An isoleucine on a helix sits at the heart of this site on an antibiotic biosynthesis monooxygenase from a Geodermatophilaceae bacterium. The binder is a nanobody, numbered sequentially along its chain rather than by an antibody scheme. Every structure and outcome here is computed, and none rests on an experiment.

Target: MIIVLAQASARPEHRDALAEALTRASVTSRNDPGCLAYSFHSDVEDANAFTSIERWENREDLDAHLATPHVAELIGGLQGKVTGPPVITVYEVSSSSVVG

Starting nanobody: EVQLVESGGGLVQPGGSLRLSCAASGFDEGIEIMAWFRQAPGKEREGVSGINTKSGKTYYADSVKGRFTISSDNAKNTVYLQMNSLRPEDTAVYYCARTLFVVSGFLNPNYVFYWGKGTLVTVSS

This is the structural model for those sequences.
Amino acid sequence: MIIVLAQASARPEHRDALAEALTRASVTSRNDPGCLAYSFHSDVEDANAFTSIERWENREDLDAHLATPHVAELIGGLQGKVTGPPVITVYEVSSSSVVG
Amino acid sequence: EVQLVESGGGLVQPGGSLRLSCAASGFDEGIEIMAWFRQAPGKEREGVSGINTKSGKTYYADSVKGRFTISSDNAKNTVYLQMNSLRPEDTAVYYCARTLFVVSGFLNPNYVFYWGKGTLVTVSS
């Protein structure tokens, strides 16, 4: 199982447009094979800061997702709307359990 | 302000060598995944080589494997492409690129976040 965090900051004048694009990307991405969870989150202390929280069955499914046309469209749509390139971190999970 | 500045292009005879440089500036952190793409006249832009400057992992298009070598100098935020055994089909404008990721060893231009202006390489007798 893989966890992915993608972090990006909107330019203030494009914040709402970015949020809308990220919402559509979340809906589409949840339908990609191997996607266990996918959502974007706005930082409560900085409305321009967005983070995805993603869970993928395995690296192959993540790679297939990244190769889709809809991901390419999302990335192309970020140009000019964010303050810098998104930071994307992959975590390979060895184990997980619910607290308690 | 992010800038990618290529240099080292020029005219060279078949079998010759050139070394391209890409100086990156304006990033908050060092460069991570950098790549070279090229576009020959009448063709689409294609990936040539890439490097993850933190892990050292490199990527090469099949057409350049064994002839081209990508490297980085992280202290200078500079990426290099050493091109040996050049052929006429290597003639193209070469672009430095900051890409977000590489999938299955493939350098897809749709994942490039910043492009340089390009430097022309002509391989001709």
């Amino acid at each position: 199982m893989i966890i992915v965090l993608a972090q990006a900051s909107a330019r203030p004048e494009h914040r709402d447009a970015l949020a809308e694009a990220l919402t559509r990307a979340s809906v589409t991405s949840r339908n990609d094979p191997g996607c266990l969870a996918y959502s974007f989150h706005s930082d409560v202390e900085d409305a321009n800061a967005f983070t995805s929280i993603e869970r993928w069955e395995n690296r192959e499914d993540l790679d297939a997702h990244l190769a889709t046309p809809h991901v390419a469209e999302l990335i192309g749509g970020l140009q000019g709307k964010v303050t810098g390139p998104p930071v994307i971190t992959v975590y390979e999970v060895s184990s997980s359990s619910v607290v308690g | 302000e992010v800038q990618l500045v290529e240099s080292g292009g020029g005219l060279v005879q078949p079998g010759g060598s050139l070394r391209l440089s890409c100086a990156a500036s304006g990033f908050d952190e060092g460069i991570e995944i950098m790549a070279w793409f090229r576009q020959a006249p009448g063709k689409e832009r294609e990936g040539v080589s890439g490097i993850n400057t933190k892990s050292g992992k490199t990527y090469y298009a099949d057409s350049v494997k064994g002839r081209f070598t990508i490297s980085s100098d992280n202290a200078k935020n500079t990426v290099y492409l050493q091109m040996n055994s050049l052929r006429p089909e290597d003639t193209a404008v070469y672009y430095c690129a900051r890409t977000l990721f590489v999938v299955s060893g493939f350098l897809n231009p749709n994942y490039v976040f910043y492009w340089g202006k390009g430097t022309l390489v002509t391989v001709s007798s």

That isoleucine is target Ile75, and the binder's CDR3 loop meets it with Leu100, Phe101 and Tyr111. Each step makes replacements in the parent sequence, the best binder so far, and is judged against it.

We begin in CDR3 with p.Tyr111Phe and p.Phe113Leu. Tyr111 hydrogen-bonds to the backbone of target Leu66 and rests on target Ala72 and Ile75, while Phe113 covers target Leu78, Gln79, Val82 and Gly84 to Pro86. The variant is predicted to bind far less strongly than the parent. No reliable pose emerges, and either the lost hydroxyl or the lost ring could be responsible.

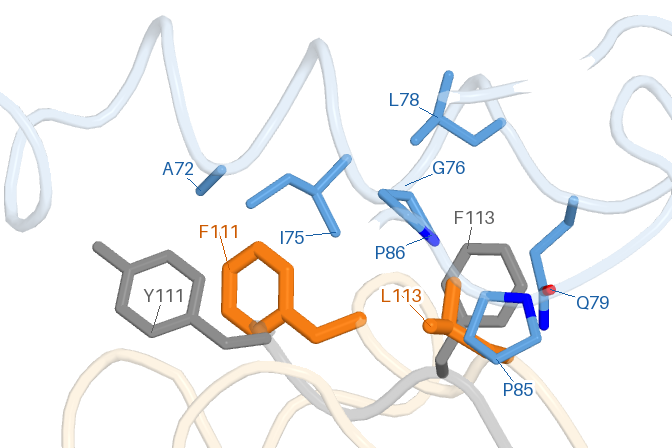
Binder p.Tyr111Phe and p.Phe113Leu near target Ala72, Ile75 and Pro85, with old side chains gray, new ones orange and target residues blue. Dashes in these pictures mark polar contacts in a single prediction; the discussion ignores those that don't recur across predictions.

The replacement p.Val112Lys alters a CDR3 residue whose backbone hydrogen-bonds to target Gln79. Once it is made, the binder is expected to grip more loosely. Its placement becomes uncertain. Lysine could offer the same backbone bond, so the contacts do not explain the loss.

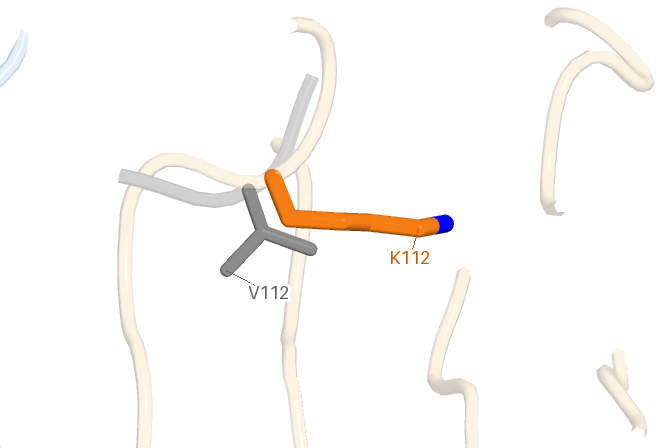
Binder p.Val112Lys, with no target residue near enough to draw.

With p.Phe101His, we change the ring that lies against target Leu66, Ile75 and Ile88. The model says this greatly weakens the interface. It finds no dependable pose, probably because a smaller, polar ring suits these three hydrocarbon side chains poorly.

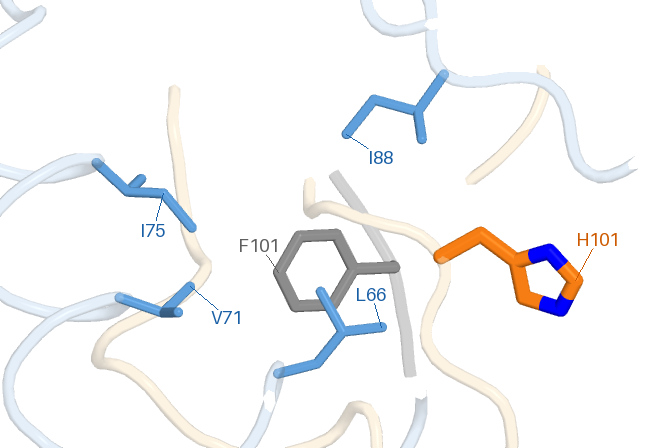
Binder p.Phe101His, laid onto the parent's pose, with target Leu66, Ile75 and Ile88.

Nearby, p.Val103Ala trims a side chain that touches target Asp63 and Leu66. Our calculations indicate that this favors complex formation, and the variant becomes the parent sequence. Ala103 has no consistent target contact here, so the gain may come from giving the loop room to settle against the helix.

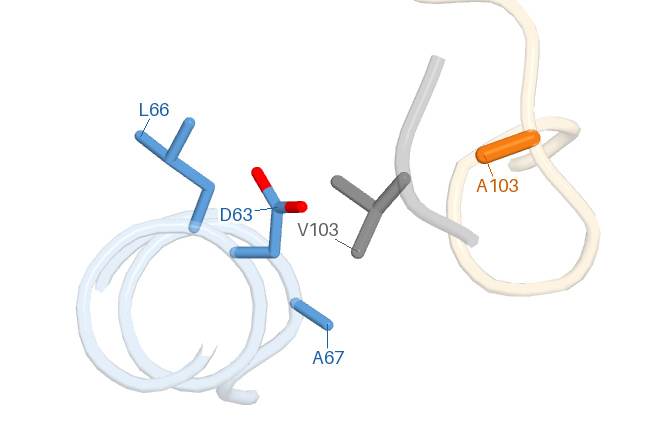
Binder p.Val103Ala beside target Asp63, Leu66 and Ala67.

The next step combines p.Leu100Trp, p.Asn110Phe and p.Phe113Ile. In this parent, Leu100 touches target Ile75 and Pro86, Asn110 hydrogen-bonds to the backbone of target Ala72 and Gly76, and Phe113 spans target Ile75, Leu78, Gln79 and Gly84 to Pro86. The predicted call is that binding is sharply down. The binder has no convincing placement. Crowding from two larger rings, a lost amide and reduced coverage at position 113 are all possible causes.

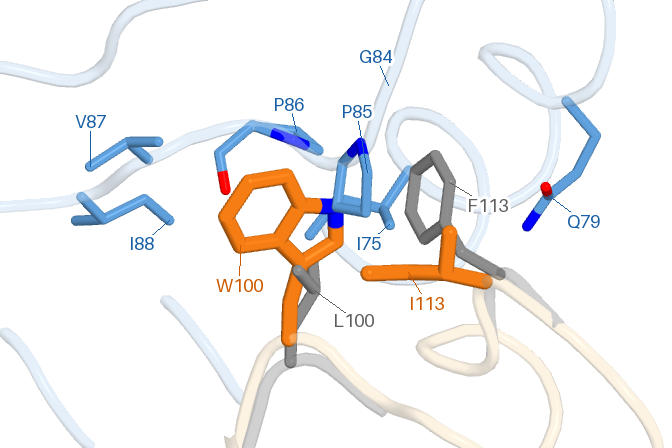
Binder p.Leu100Trp and p.Phe113Ile, laid onto the parent's pose, near target Ile75, Pro85 and Pro86.

Now p.Tyr111Val accompanies p.Phe113Leu. Tyr111 still bonds to the backbone of target Leu66, and Phe113 still reaches from target Ile75 to Pro86. In the prediction, this variant seems to bind much less strongly. No pose can be trusted, which suggests that smaller aliphatic groups cannot stand in for both rings.

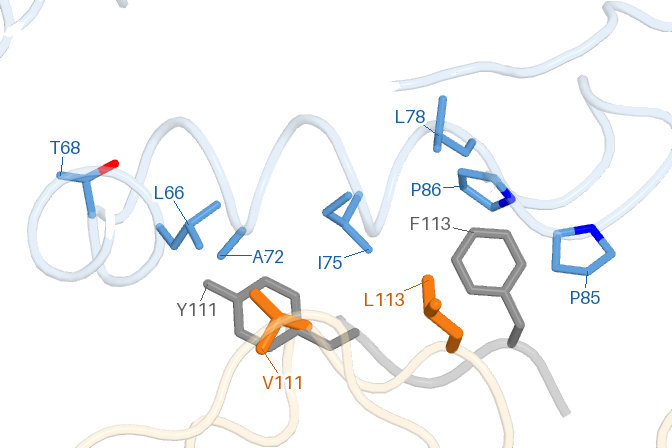
Binder p.Tyr111Val and p.Phe113Leu near target Leu66, Ile75 and Pro85.

The same two rings, with the same contacts, are the subject of p.Tyr111Gly and p.Phe113Arg. With these in place, the computed grip is far looser. The pose is again unresolved. Glycine offers no side chain and arginine brings charge to a largely nonpolar patch, and either might hurt.

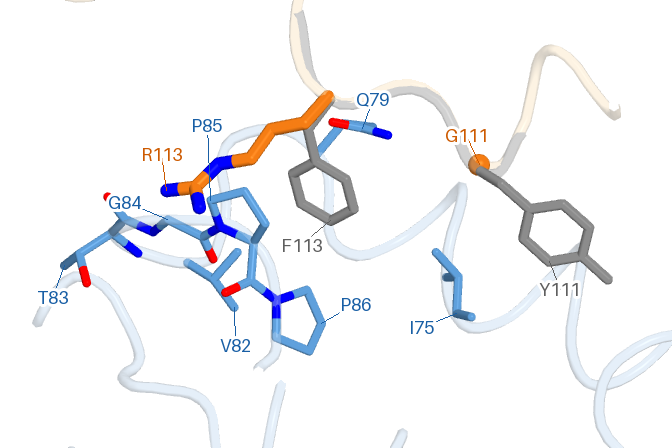
Binder p.Tyr111Gly and p.Phe113Arg, laid onto the parent's pose, near target Ile75, Gln79 and Pro85.

We then pair p.Leu100Tyr with p.Tyr111Leu, changing two residues that touch target Ile75. The model says the interface is much weaker. The binder shifts, with Tyr100 on target Pro85, Pro86 and Ile88, and Leu111 on target Leu66 and Ile75. Phe101 leaves target Ile75 and gains target Val90, while Val112 loses its bond to target Gln79. The bulkier residue at position 100 may displace the loop, although this pair cannot prove it.

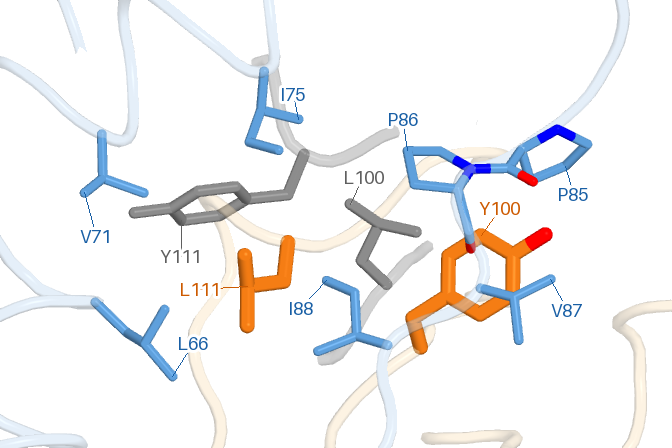
Binder p.Leu100Tyr and p.Tyr111Leu among target Leu66, Ile75, Pro86 and Ile88.

Another step brings p.Ile31Leu in CDR1 together with p.Ser104Arg and p.Phe113Trp in CDR3. Ile31 and Ser104 have no lasting target contacts, while Phe113 lies between target Ile75 and Pro86. The calculations favor complex formation, and all three replacements pass into the parent sequence.

Leu31 now reaches target Pro85, and Arg104 meets target Asp63 and Ala64. Trp113 adds target Val82 and a backbone hydrogen bond to target Gln79, as Val112 gives up its own. Ala103 also touches target Leu66. A broader ring plausibly suits the patch around the prolines, and arginine complements an acidic neighbor, but the credit cannot be divided.

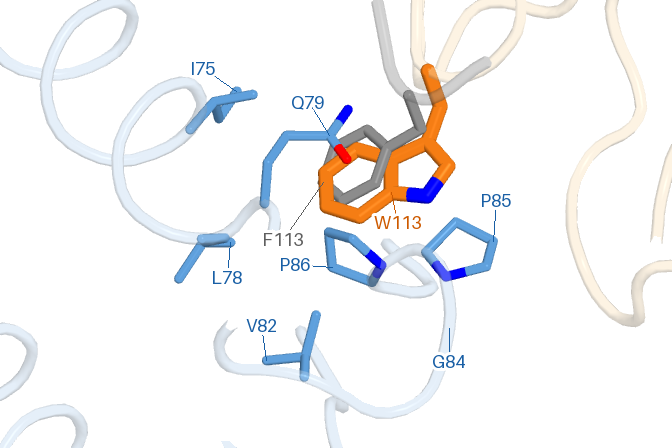
Binder p.Phe113Trp against target Leu78, Gln79, Val82, Pro85 and Pro86.

Consider p.Phe106Val with p.Tyr111Asp. Phe106 in CDR3 makes no regular target contact, whereas Tyr111 retains its bond to target Leu66 and lies on target Val71, Ala72 and Ile75. The computed verdict is that binding is up, so both are carried forward. Val106 stays clear of the target and Asp111 only grazes target Ile75, but Ala103 gains target Asp63 and Arg104 gains target Ala67. Smaller side chains may let that stretch of CDR3 sit closer. Tyr111 is evidently dispensable in this setting.

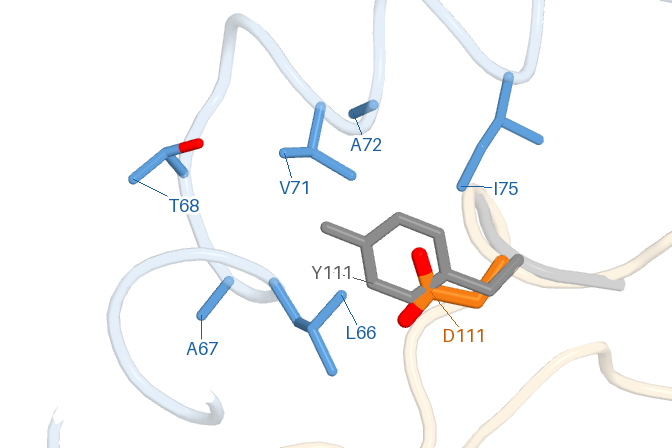
Binder p.Tyr111Asp near target Leu66, Val71, Ala72 and Ile75.

We turn to p.Gly30Ser, p.Phe101Arg and p.Ala103Pro. Gly30 in CDR1 brushes target Val87, Phe101 sits on target Leu66, Ile75 and Ile88, and Ala103 touches target Asp63 and Leu66. This variant is predicted to bind far less strongly, and it yields no credible pose. Charge at position 101 is a likely culprit, given the histidine result, though proline may also distort the loop.

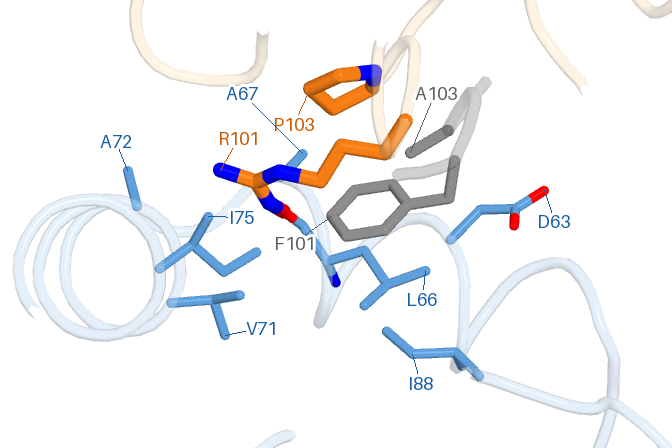
Binder p.Phe101Arg and p.Ala103Pro near target Asp63, Leu66, Ile75 and Ile88.

Next, p.Gly30Ser joins p.Asp111Phe, replacing residues in faint contact with target Val87 and Ile75, respectively. The binder is then expected to hold the target more loosely. Ser30 settles on target Val87, and Phe111 on target Val71, Ala72 and Ile75. However, Ala103 trades target Asp63 for Ala67, and Arg104 loses both its backbone bond to target Asp63 and its contact with target Ala67. The added packing may come at the expense of that end of the interface.

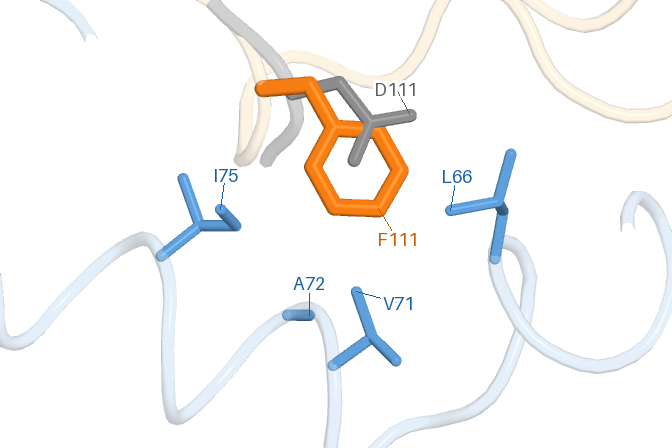
Binder p.Asp111Phe with target Val71, Ala72 and Ile75.

In another pairing, p.Glu32Pro changes a CDR1 residue with no stable target contact, and p.Asp111Phe again changes the residue skimming target Ile75. The model says this weakens the interface. Pro32 makes no steady contact, Phe111 covers target Val71, Ala72 and Ile75, and Ala103 once more trades target Asp63 for Ala67. The repeat points toward the ring as the cause of that rearrangement.

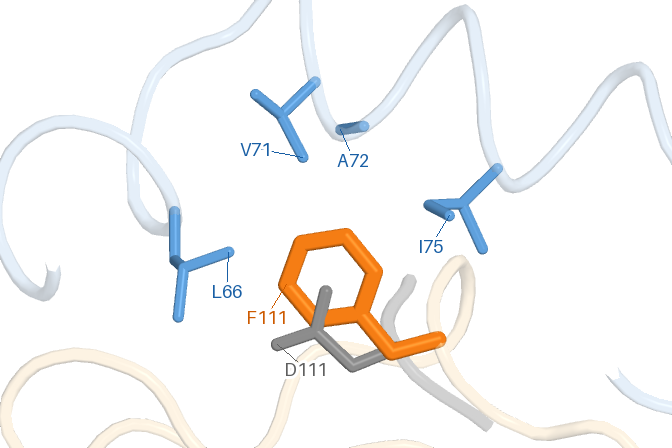
Binder p.Asp111Phe, from the variant with p.Glu32Pro, near target Val71, Ala72 and Ile75.

The replacement p.Lys57Arg, at a CDR2 position without regular target contact, comes with p.Asp111Phe at the edge of target Ile75. Our calculations indicate that the pair disfavors complex formation. Arg57 stays off the target, while Phe111 meets target Ala72 and Ile75. These contacts do not explain the decline, but phenylalanine is common to three losing pairs, so it is the likely cause even though it is never tested alone.

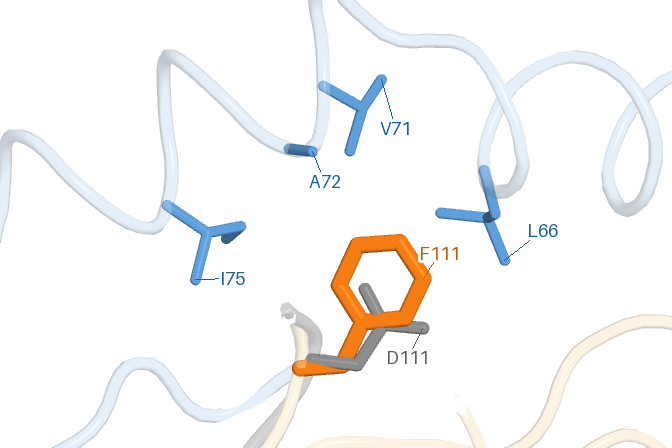
Binder p.Asp111Phe, from the variant with p.Lys57Arg, near target Ala72 and Ile75.

Also in CDR2, p.Lys54Gly removes a side chain with no persistent target contact. The prediction is that binding is down. Gly54 makes no steady contact either, yet Leu100 takes over target Pro85 from Leu31, and Arg104 loses target Ala67. A more flexible CDR2 may unsettle the neighboring loops.

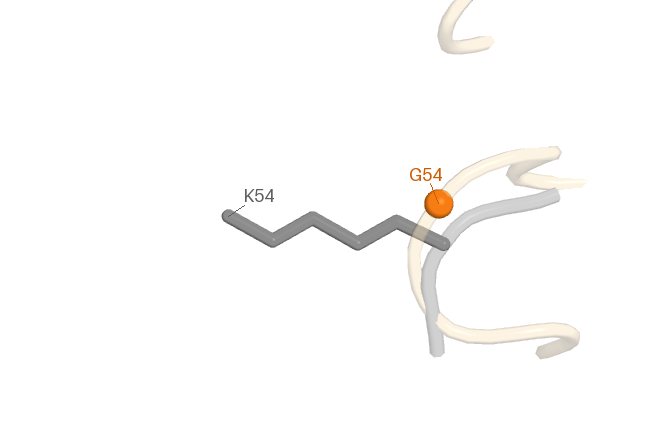
Binder p.Lys54Gly, with no target residue within drawing range.

Back in CDR3, p.Pro109Glu changes another residue lacking a steady target contact. The variant seems, by computation, to bind about as strongly as the parent, which is retained. Glu109 does not engage the target, and Ala103 loses target Leu66 at no evident cost. The position may tolerate charge because it lies outside the contact surface.

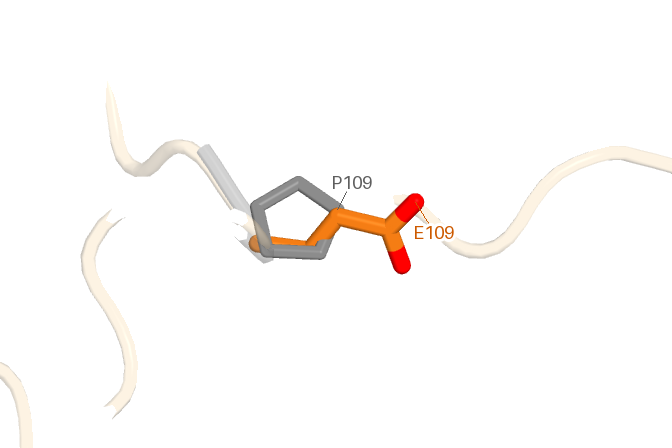
Binder p.Pro109Glu, with no target residue close enough to show.

The best design carries p.Ile31Leu, p.Val103Ala, p.Ser104Arg, p.Phe106Val, p.Tyr111Asp and p.Phe113Trp. It is predicted to bind far better than the starting nanobody, with moderate confidence in the modelled interface.

Final nanobody: EVQLVESGGGLVQPGGSLRLSCAASGFDEGLEIMAWFRQAPGKEREGVSGINTKSGKTYYADSVKGRFTISSDNAKNTVYLQMNSLRPEDTAVYYCARTLFVARGVLNPNDVWYWGKGTLVTVSS

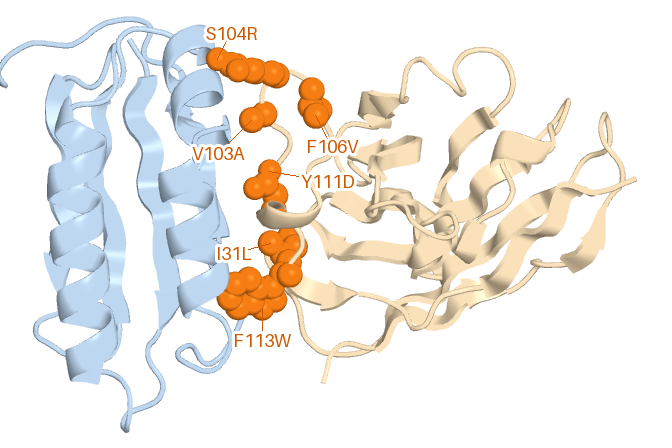
The whole final complex, with the target pale blue, the binder pale orange and side chains that differ from the start as orange spheres.

For this target, the predictions favor nonpolar coverage around Ile75. Binder Phe101 serves target Leu66, Ile75 and Ile88, Leu100 bridges target Ile75 and Pro86, and a large aromatic at position 113, tryptophan in the best design, covers target Leu78 to Pro86. Binder Leu31 and Tyr114 add contact with target Pro85, and Asn110 with target Ala72. Toward target Asp63, the favored arrangement is a small Ala103 beside Arg104, with aspartate rather than phenylalanine at position 111.

The predictions argue against polar or charged side chains at binder position 101, lysine at 112 and glycine at 54. Larger rings at 100 and nonaromatic residues at 113 also look best avoided, although they appear only in combinations. Extra contacts at one position do not guarantee a better modelled interface, so judge each replacement by how the whole loop sits.